# A helical minibinder against asL2

The starting design is an 80-residue minibinder modelled against the xenovulene A biosynthesis cluster protein asL2, from Sordariomycetes.

Target: MAAPSLESNWLVQIPNQSGSHVAQARKDSFAEHMSYNKTHIEAGRMVLAGPLVEALPQDGQPPVITGSIMVWKATAGEREMLDKWLSDNPFATSGVWDLTKMECTPFLCGVRKGL

Starting binder: EKSFYERVIREYFKDDNYDPAIEILLAKLRETRKAAEESGSEEDRRAYEDAKYWARGALEEMYYEGDPEALEIYREVFEQ

The two are predicted to dock like this:
């Protein structure tokens, strides 16, 4: 087994906005969100992404989505570009995400396995 | 210019009409998987990975929207 290499990352957690509009906004922007994220995935910048949920789902029940979680490659000096990329995301521009409640936490990643 | 996948999802998901989109995406997934397995080329492998990305994302969204078939299809396709 090769030794793990530490990777400078940002852990990004973005709650969804409150309000009845969010479900429809998410549906309407989903395809664009996937396409936008694919660009960053292919560039090697976004290395983990998925929804935040209220509770882990049990058999057959859909989860209640409360936001998004992502891991981005970055160095400490790149936070301003990350902020721009997050604000350009279709979930941000369509009103799904509440960027005022975003949390961005630096960490050093030693292990990440693909699905 | 929007990709084939983006256009398929937009055409059908806007009306909660998931089945036709899922059928198209799964057909593309099978085609690209076969091509990648037969050729072994990087181009075909990337096409398969693209098809996987979009099929997985569409099924996940269908599941989040509460469609009861999504999870069964997801398991059949992705969990072997």
């Amino acid at each position: 087994m090769a030794a793990p290499s530490l990777e400078s990352n940002w852990l990004v957690q973005i709650p969804n906005q409150s309000g009845s509009h969010v479900a429809q906004a998410r549906k309407d922007s989903f395809a664009e969100h996937m396409s936008y994220n694919k660009t960053h995935i292919e560039a090697g910048r976004m290395v983990l992404a998925g929804p935040l949920v209220e509770a882990l789902p049990q058999d057959g029940q859909p989860p209640v989505i409360t936001g998004s979680i992502m891991v981005w490659k970055a160095t400490a000096g790149e936070r301003e570009m990350l902020d721009k990329w997050l604000s350009d995301n279709p979930f941000a521009t369509s009103g799904v995400w509440d960027l005022t409640k975003m949390e961005c936490t630096p960490f050093l990643c030693g292990v990440r396995k693909g699905l | 210019e929007k990709s084939f996948y983006e256009r398929v999802i937009r055409e059908y998901f806007k009306d909660d009409n998931y089945d036709p989109a899922i059928e198209i995406l799964l057909a593309k997934l099978r085609e690209t998987r076969k091509a990648a397995e037969e050729s072994g080329s990087e181009e075909d492998r990337r096409a398969y990975e693209d098809a996987k990305y979009w099929a997985r994302g569409a099924l996940e969204e269908m599941y989040y929207e509460g469609d009861p078939e999504a999870l069964e299809i997801y398991r059949e396709v992705f969990e072997q």

The binder's first and third helices lie against a helical stretch of the target, roughly Arg26 to Glu42. The end of the third helix also reaches the target's strand residue Pro51 and its loop around Pro63. All structures and binding effects here are computed and would need testing at the bench. Mutations are always in the binder, and each design is compared with the parent sequence, the best one so far.

## The two ends of the interface

The first design changes lysine 2 to tyrosine and tyrosine 63 to tryptophan, and predicted affinity rises. Tyr2 trades a salt bridge with target Glu32 for a hydrogen bond and packing. The larger ring of Trp63 keeps target Gln61, Pro62 and Pro63, adds Pro57, and shifts its backbone hydrogen bond from Gln61 to Gly60. Either mutation could be responsible, and both enter the parent sequence.

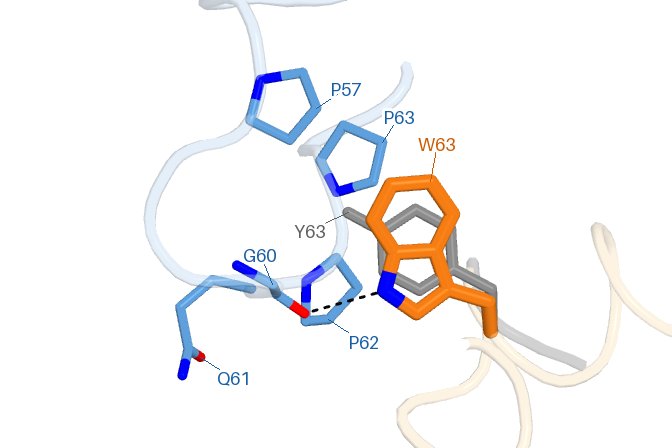
Tyrosine 63 to tryptophan beside target Pro57 and Gly60 to Pro63, with the old side chain gray, the new one orange and the target blue. These views use one predicted model apiece and draw its polar contacts as dashes; only those that persist from model to model count as bonds in the text.

## Along the target's helical face

Changing arginine 10 and arginine 46 to lysine is also expected to help. Lys10 keeps the salt bridge to target Glu32 and adds a hydrogen bond to the Asp28 backbone. Lys46 pairs with target Glu42, albeit near the like-charged Lys38, where the arginine made no stable contact. Both lysines are carried forward.

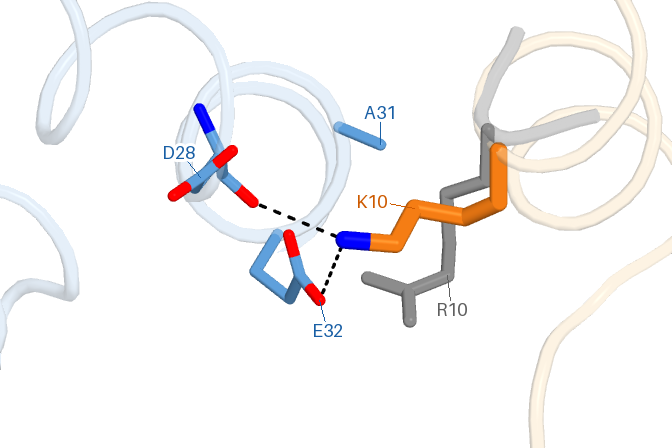
Arginine 10 to lysine, with target Asp28, Ala31 and Glu32.

With lysine 14 to valine and alanine 58 to serine, predicted affinity is essentially unchanged. Val14 only grazes target Lys27 and Asp28, and Ser58, like the alanine, just brushes Phe30. The parent sequence stays.

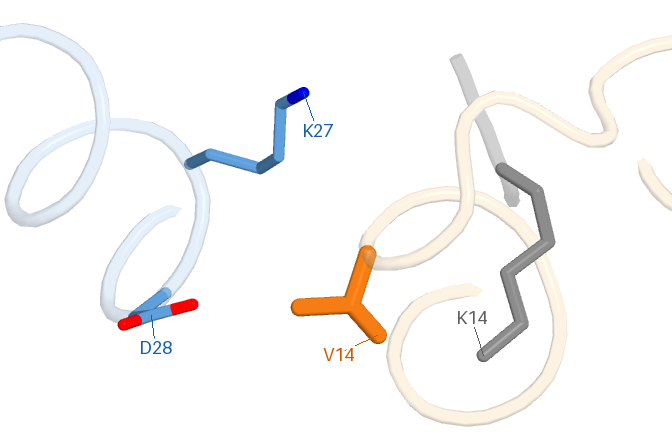
Lysine 14 to valine near target Lys27 and Asp28, with the old binder laid onto the new pose.

Lysine 10 to threonine with lysine 46 to proline is predicted to bind worse. The salt bridges to target Glu32 and Glu42 both go, along with the hydrogen bond to Asp28. Threonine is short and uncharged, and proline may also disturb the third helix.

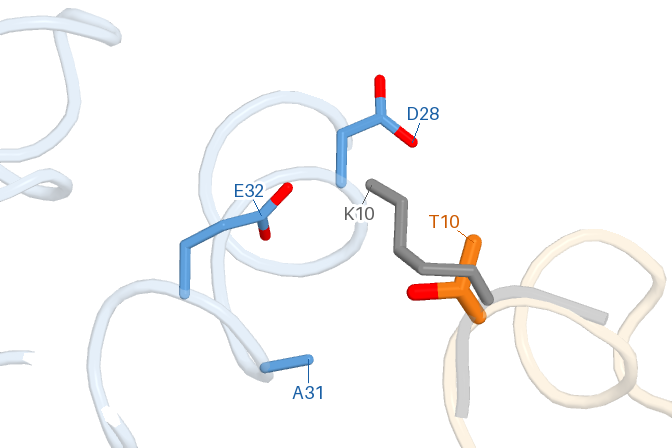
Lysine 10 to threonine, with target Asp28, Ala31 and Glu32.

Next come glutamate 61 to lysine and glutamate 65 to glutamine, and predicted affinity falls sharply. In the parent, these glutamates pair with target Arg26 and Lys27, respectively. The variant cannot be placed reliably on the target, so its contacts are unknown, but reversing one charge and removing another beside two basic residues is a plausible cause.

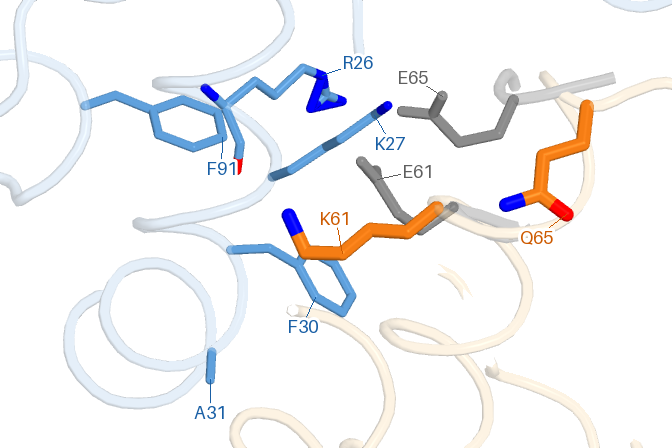
Glutamate 61 to lysine and glutamate 65 to glutamine near target Arg26, Lys27 and Phe30, with the variant laid onto the earlier pose.

Tyrosine 53 to glutamine with glutamate 65 to valine is expected to hurt badly. Tyr53 packs against target Met34, Lys38 and Ile41 and hydrogen-bonds to the Met34 backbone, whereas glutamine offers only a hydrogen bond to Lys38. Val65 also lets go of target Lys27, so two losses coincide.

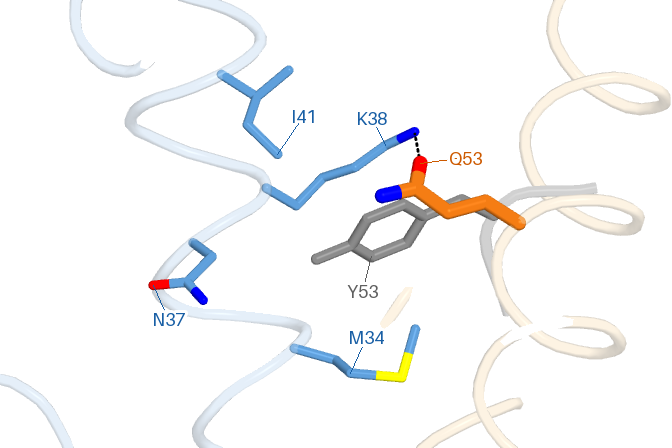
Tyrosine 53 to glutamine, with target Met34, Asn37, Lys38 and Ile41.

Glutamate 6 to valine with tryptophan 54 to phenylalanine leaves predicted binding about level. Val6 loses the hydrogen bond to target Ser35 but packs against Ala31 and Glu32, while Phe54 still covers Met34 and Ser35. The binder's Tyr2 moves from target Glu32 to Lys38 and Glu42, perhaps compensating. Neither mutation is kept.

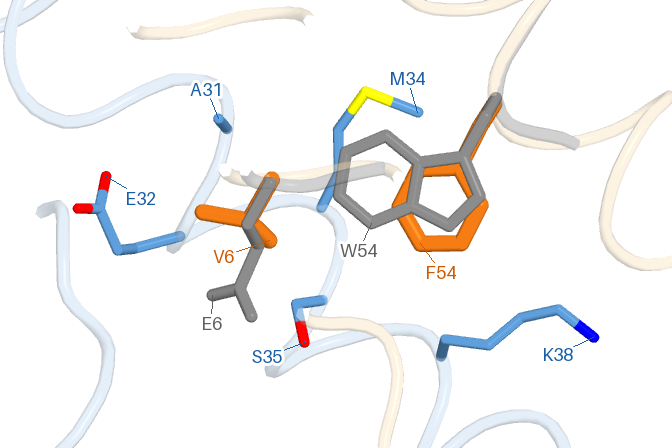
Glutamate 6 to valine and tryptophan 54 to phenylalanine, with target Ala31, Glu32, Met34, Ser35 and Lys38.

For isoleucine 9 to arginine with tyrosine 53 to phenylalanine, predicted affinity drops steeply. Arg9 gives up hydrophobic packing on target Phe30 and Ala31 for a hydrogen bond to the Lys27 backbone. Phe53 packs as tyrosine does but has no hydroxyl to offer the target's Met34 backbone. The blame cannot be divided between them.

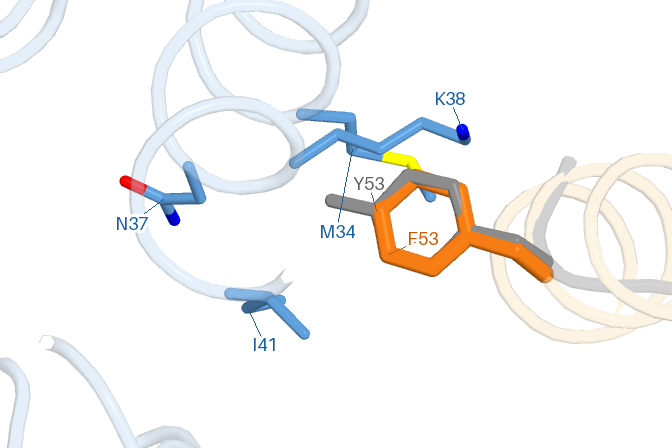
Tyrosine 53 to phenylalanine, with target Met34, Asn37, Lys38 and Ile41.

## The proline-rich patch and the neighbouring helix

Glutamate 6 to lysine with tyrosine 64 to glutamate is predicted to bind much worse. Tyr64 lies against target Pro51, Pro63 and Ile65, a nonpolar surface suited to a ring. Glutamate loses Pro51, and its new salt bridge to target Arg26 does not rescue the design. Lys6 loses target Ser35, and the binder's Ile9 comes off Phe30.

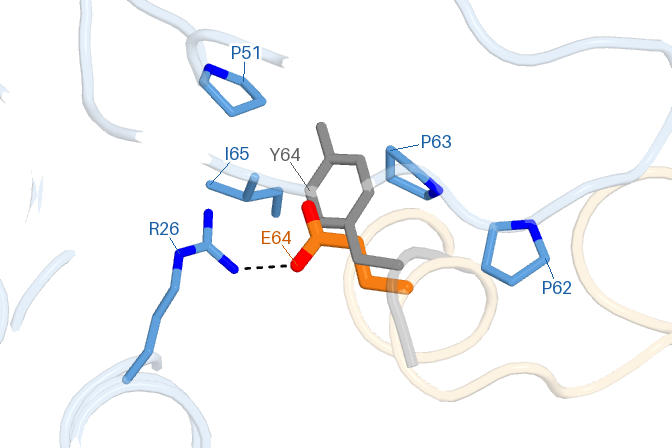
Tyrosine 64 to glutamate, with target Arg26, Pro51, Pro62, Pro63 and Ile65.

Changing glutamate 6 to leucine and leucine 71 to aspartate is expected to hurt. Leu6 makes the same contacts as valine did, which hints that the cost lies at position 71, where aspartate abandons the packing against target Gly60. The binder's Tyr2 also leaves target Glu32, however, so the attribution is tentative.

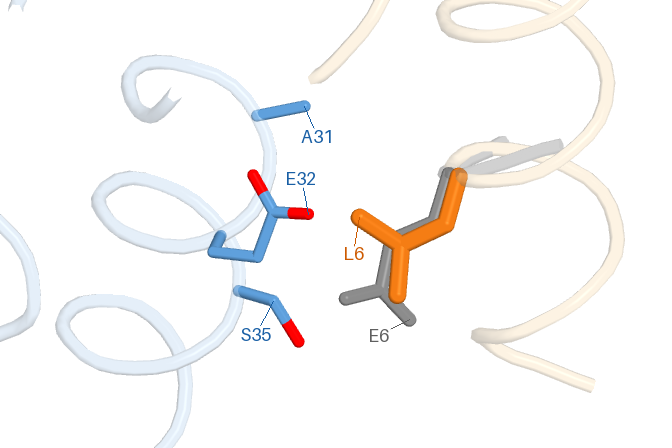
Glutamate 6 to leucine, with target Ala31, Glu32 and Ser35.

Predicted affinity falls a long way with tyrosine 64 to glutamine and glutamate 65 to lysine. Gln64 retains target Pro63 and Ile65 but misses Pro51. Lys65 puts a positive charge where the salt bridge to target Lys27 was, and now hardly meets that residue.

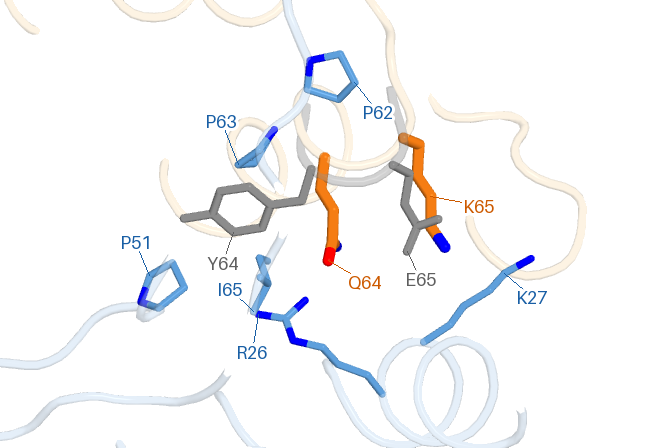
Tyrosine 64 to glutamine and glutamate 65 to lysine, with target Arg26, Lys27, Pro51, Pro63 and Ile65.

Serine 3 to histidine with alanine 58 to valine is predicted to bind worse. The direct contacts explain little, since position 3 loses only a glancing touch on target Ser35 and position 58 still just skims Phe30. The binder's Tyr2 does release target Glu32, so the effect may be indirect.

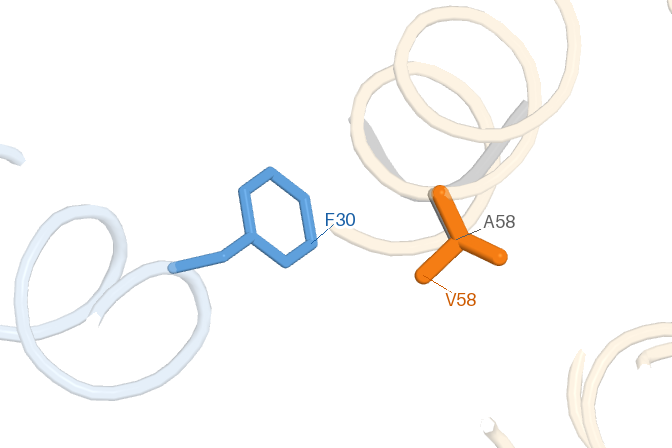
Alanine 58 to valine beside target Phe30.

The next design combines serine 3 to tyrosine, tyrosine 53 to phenylalanine, tyrosine 64 to histidine and leucine 71 to methionine, and is expected to bind far worse. Phe53 again lacks the hydrogen bond to target Met34, the smaller ring of His64 misses Pro51, and Met71 leaves Gly60. Tyr3 finds no lasting partner. No single loss can be picked out as the cause.

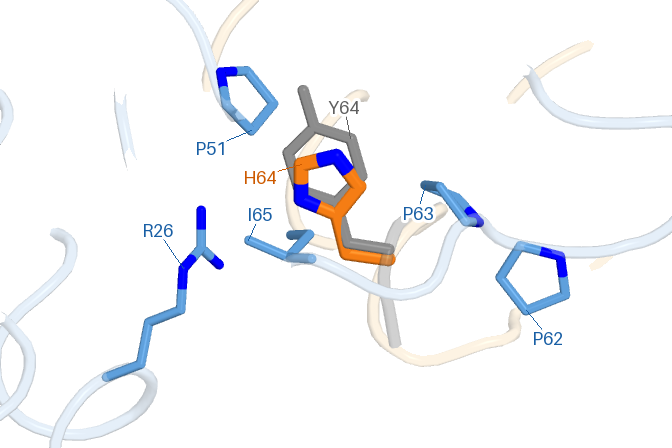
Tyrosine 64 to histidine, with target Arg26, Pro51, Pro62, Pro63 and Ile65.

With glycine 57 to phenylalanine and tryptophan 63 to tyrosine, predicted affinity falls. Phe57 gains packing on target Met34, but Tyr63 holds only Pro62 of the five loop residues that tryptophan covers. That is less than tyrosine manages in the starting design, so the added bulk at 57 may also be shifting the fit.

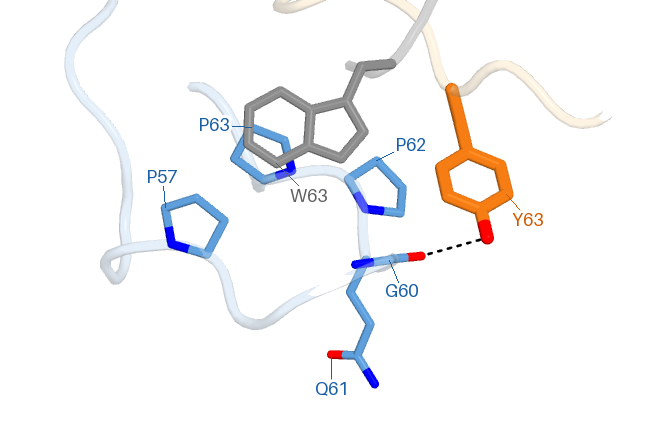
Tryptophan 63 to tyrosine, with target Pro57 and Gly60 to Pro63.

Glutamate 6 to serine with tyrosine 64 to valine is expected to hurt considerably. Ser6 loses target Ser35 and only brushes Ala31. Val64 is hydrophobic yet still misses target Pro51, suggesting that this position needs reach as well as a nonpolar surface.

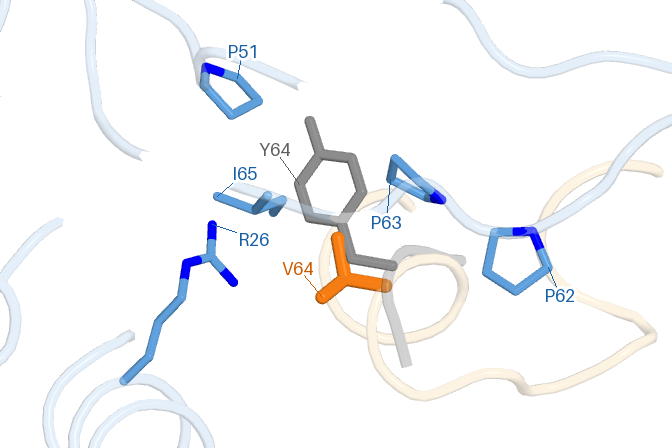
Tyrosine 64 to valine, with target Arg26, Pro51, Pro62, Pro63 and Ile65.

Serine 3 to histidine, tryptophan 54 to tyrosine, tryptophan 63 to valine and tyrosine 64 to valine together bring a large fall in predicted affinity. Tyr54 stays on target Met34 and hydrogen-bonds to Ser35, while His3 makes no stable contact. The two valines probably matter more, as they largely uncover the target's prolines and pack properly only against its Ile65.

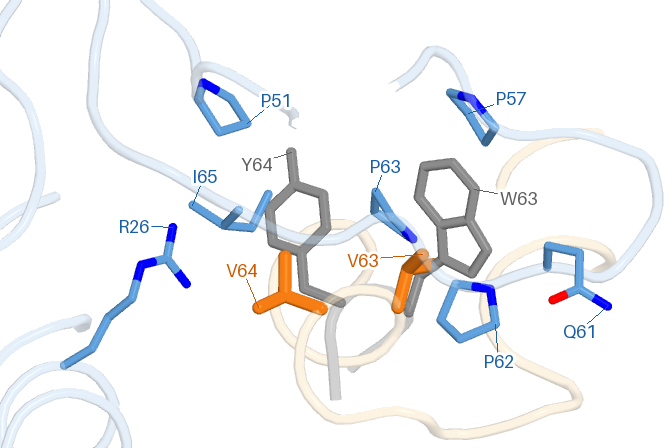
Tryptophan 63 and tyrosine 64 to valine, with target Pro51, Pro57, Pro62, Pro63 and Ile65.

## The binder's N-terminal region

A design with isoleucine 9 to leucine, lysine 14 to valine, proline 20 to lysine and alanine 58 to serine is predicted to bind better. Leu9 keeps target Phe30 and Ala31, and the binder's Phe13 now settles against Lys27 and Phe30, although Glu65 loses its packing on that lysine. Val14 and Ser58 remain marginal and were neutral as a pair. That points toward Leu9 or Lys20 without separating them, and Lys20 has no stable target contact. All four join the parent sequence.

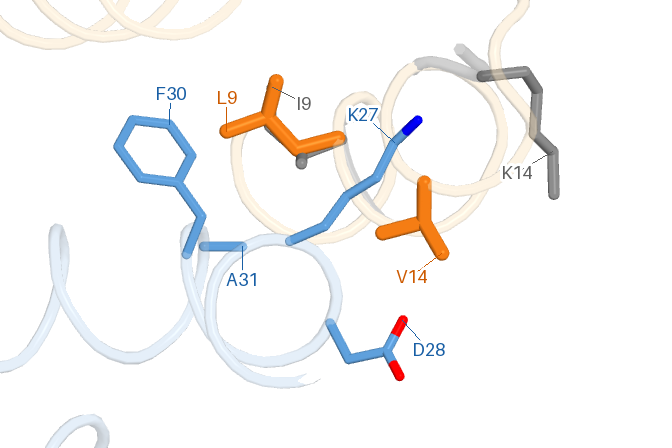
Isoleucine 9 to leucine and lysine 14 to valine, with target Lys27, Asp28, Phe30 and Ala31.

Tyrosine 2 to asparagine with phenylalanine 13 to isoleucine is expected to hurt. Asn2 leaves target Glu32 for Ser35, and Ile13, lacking the broad ring, loses Phe30 and only grazes Lys27. Hydrogen bonds from the binder's Lys10 and Tyr18 to target Asp28 and Lys27 also disappear.

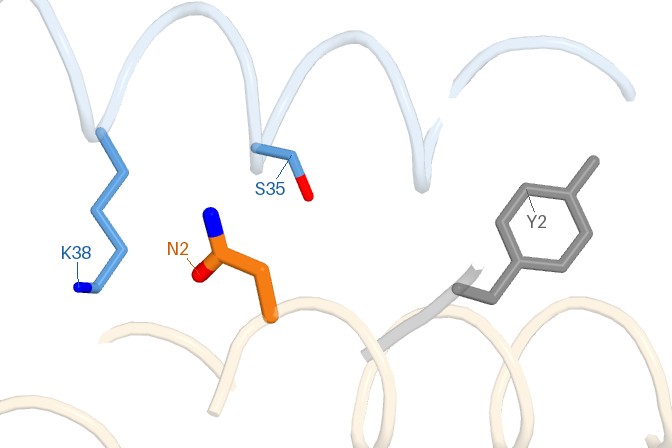
Tyrosine 2 to asparagine near target Ser35 and Lys38, with the old binder laid onto the new pose.

## What the target wants

The best design carries Tyr2, Leu9, Lys10, Val14, Lys20, Lys46, Ser58 and Trp63 as its mutations. It is predicted to bind far better than the starting design, with a confidently modelled interface.

Final binder: EYSFYERVLKEYFVDDNYDKAIEILLAKLRETRKAAEESGSEEDRKAYEDAKYWARGSLEEMWYEGDPEALEIYREVFEQ

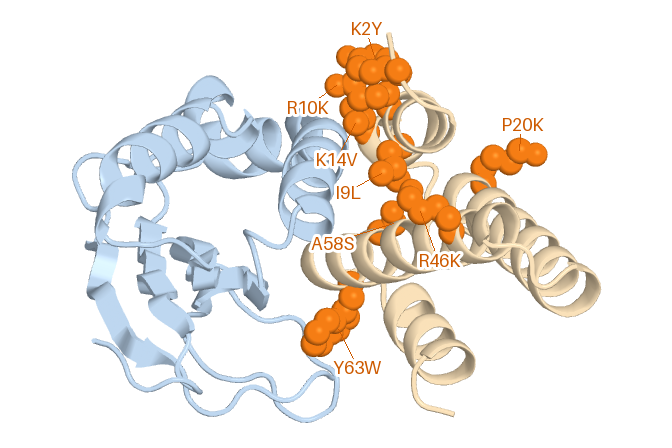
The final complex, with the target pale blue, the binder pale orange and side chains that differ from the start as orange spheres.

Mutations always come in groups here, so preferences at single positions are inferences. The predictions favor large aromatics over the target's prolines: tryptophan at binder position 63 across the loop, and tyrosine at 64 reaching Pro51, with Leu71 alongside on target Gly60. Along the target's helix, they favor tyrosine at 53 for both ring and hydroxyl, an aromatic at 54 over Met34, and Leu9 and Phe13 around Phe30.

Around this core, the predictions favor complementary charges: binder Lys10 and Lys46 facing target Glu32 and Glu42, and acidic residues at 61 and 65 near target Arg26 and Lys27. Binder Tyr2 adds packing and a hydrogen bond on target Glu32. They argue against shrinking the side chains at 63 and 64, removing the hydroxyl at 53, putting a charge at 9, or placing lysines opposite the target's basic pair.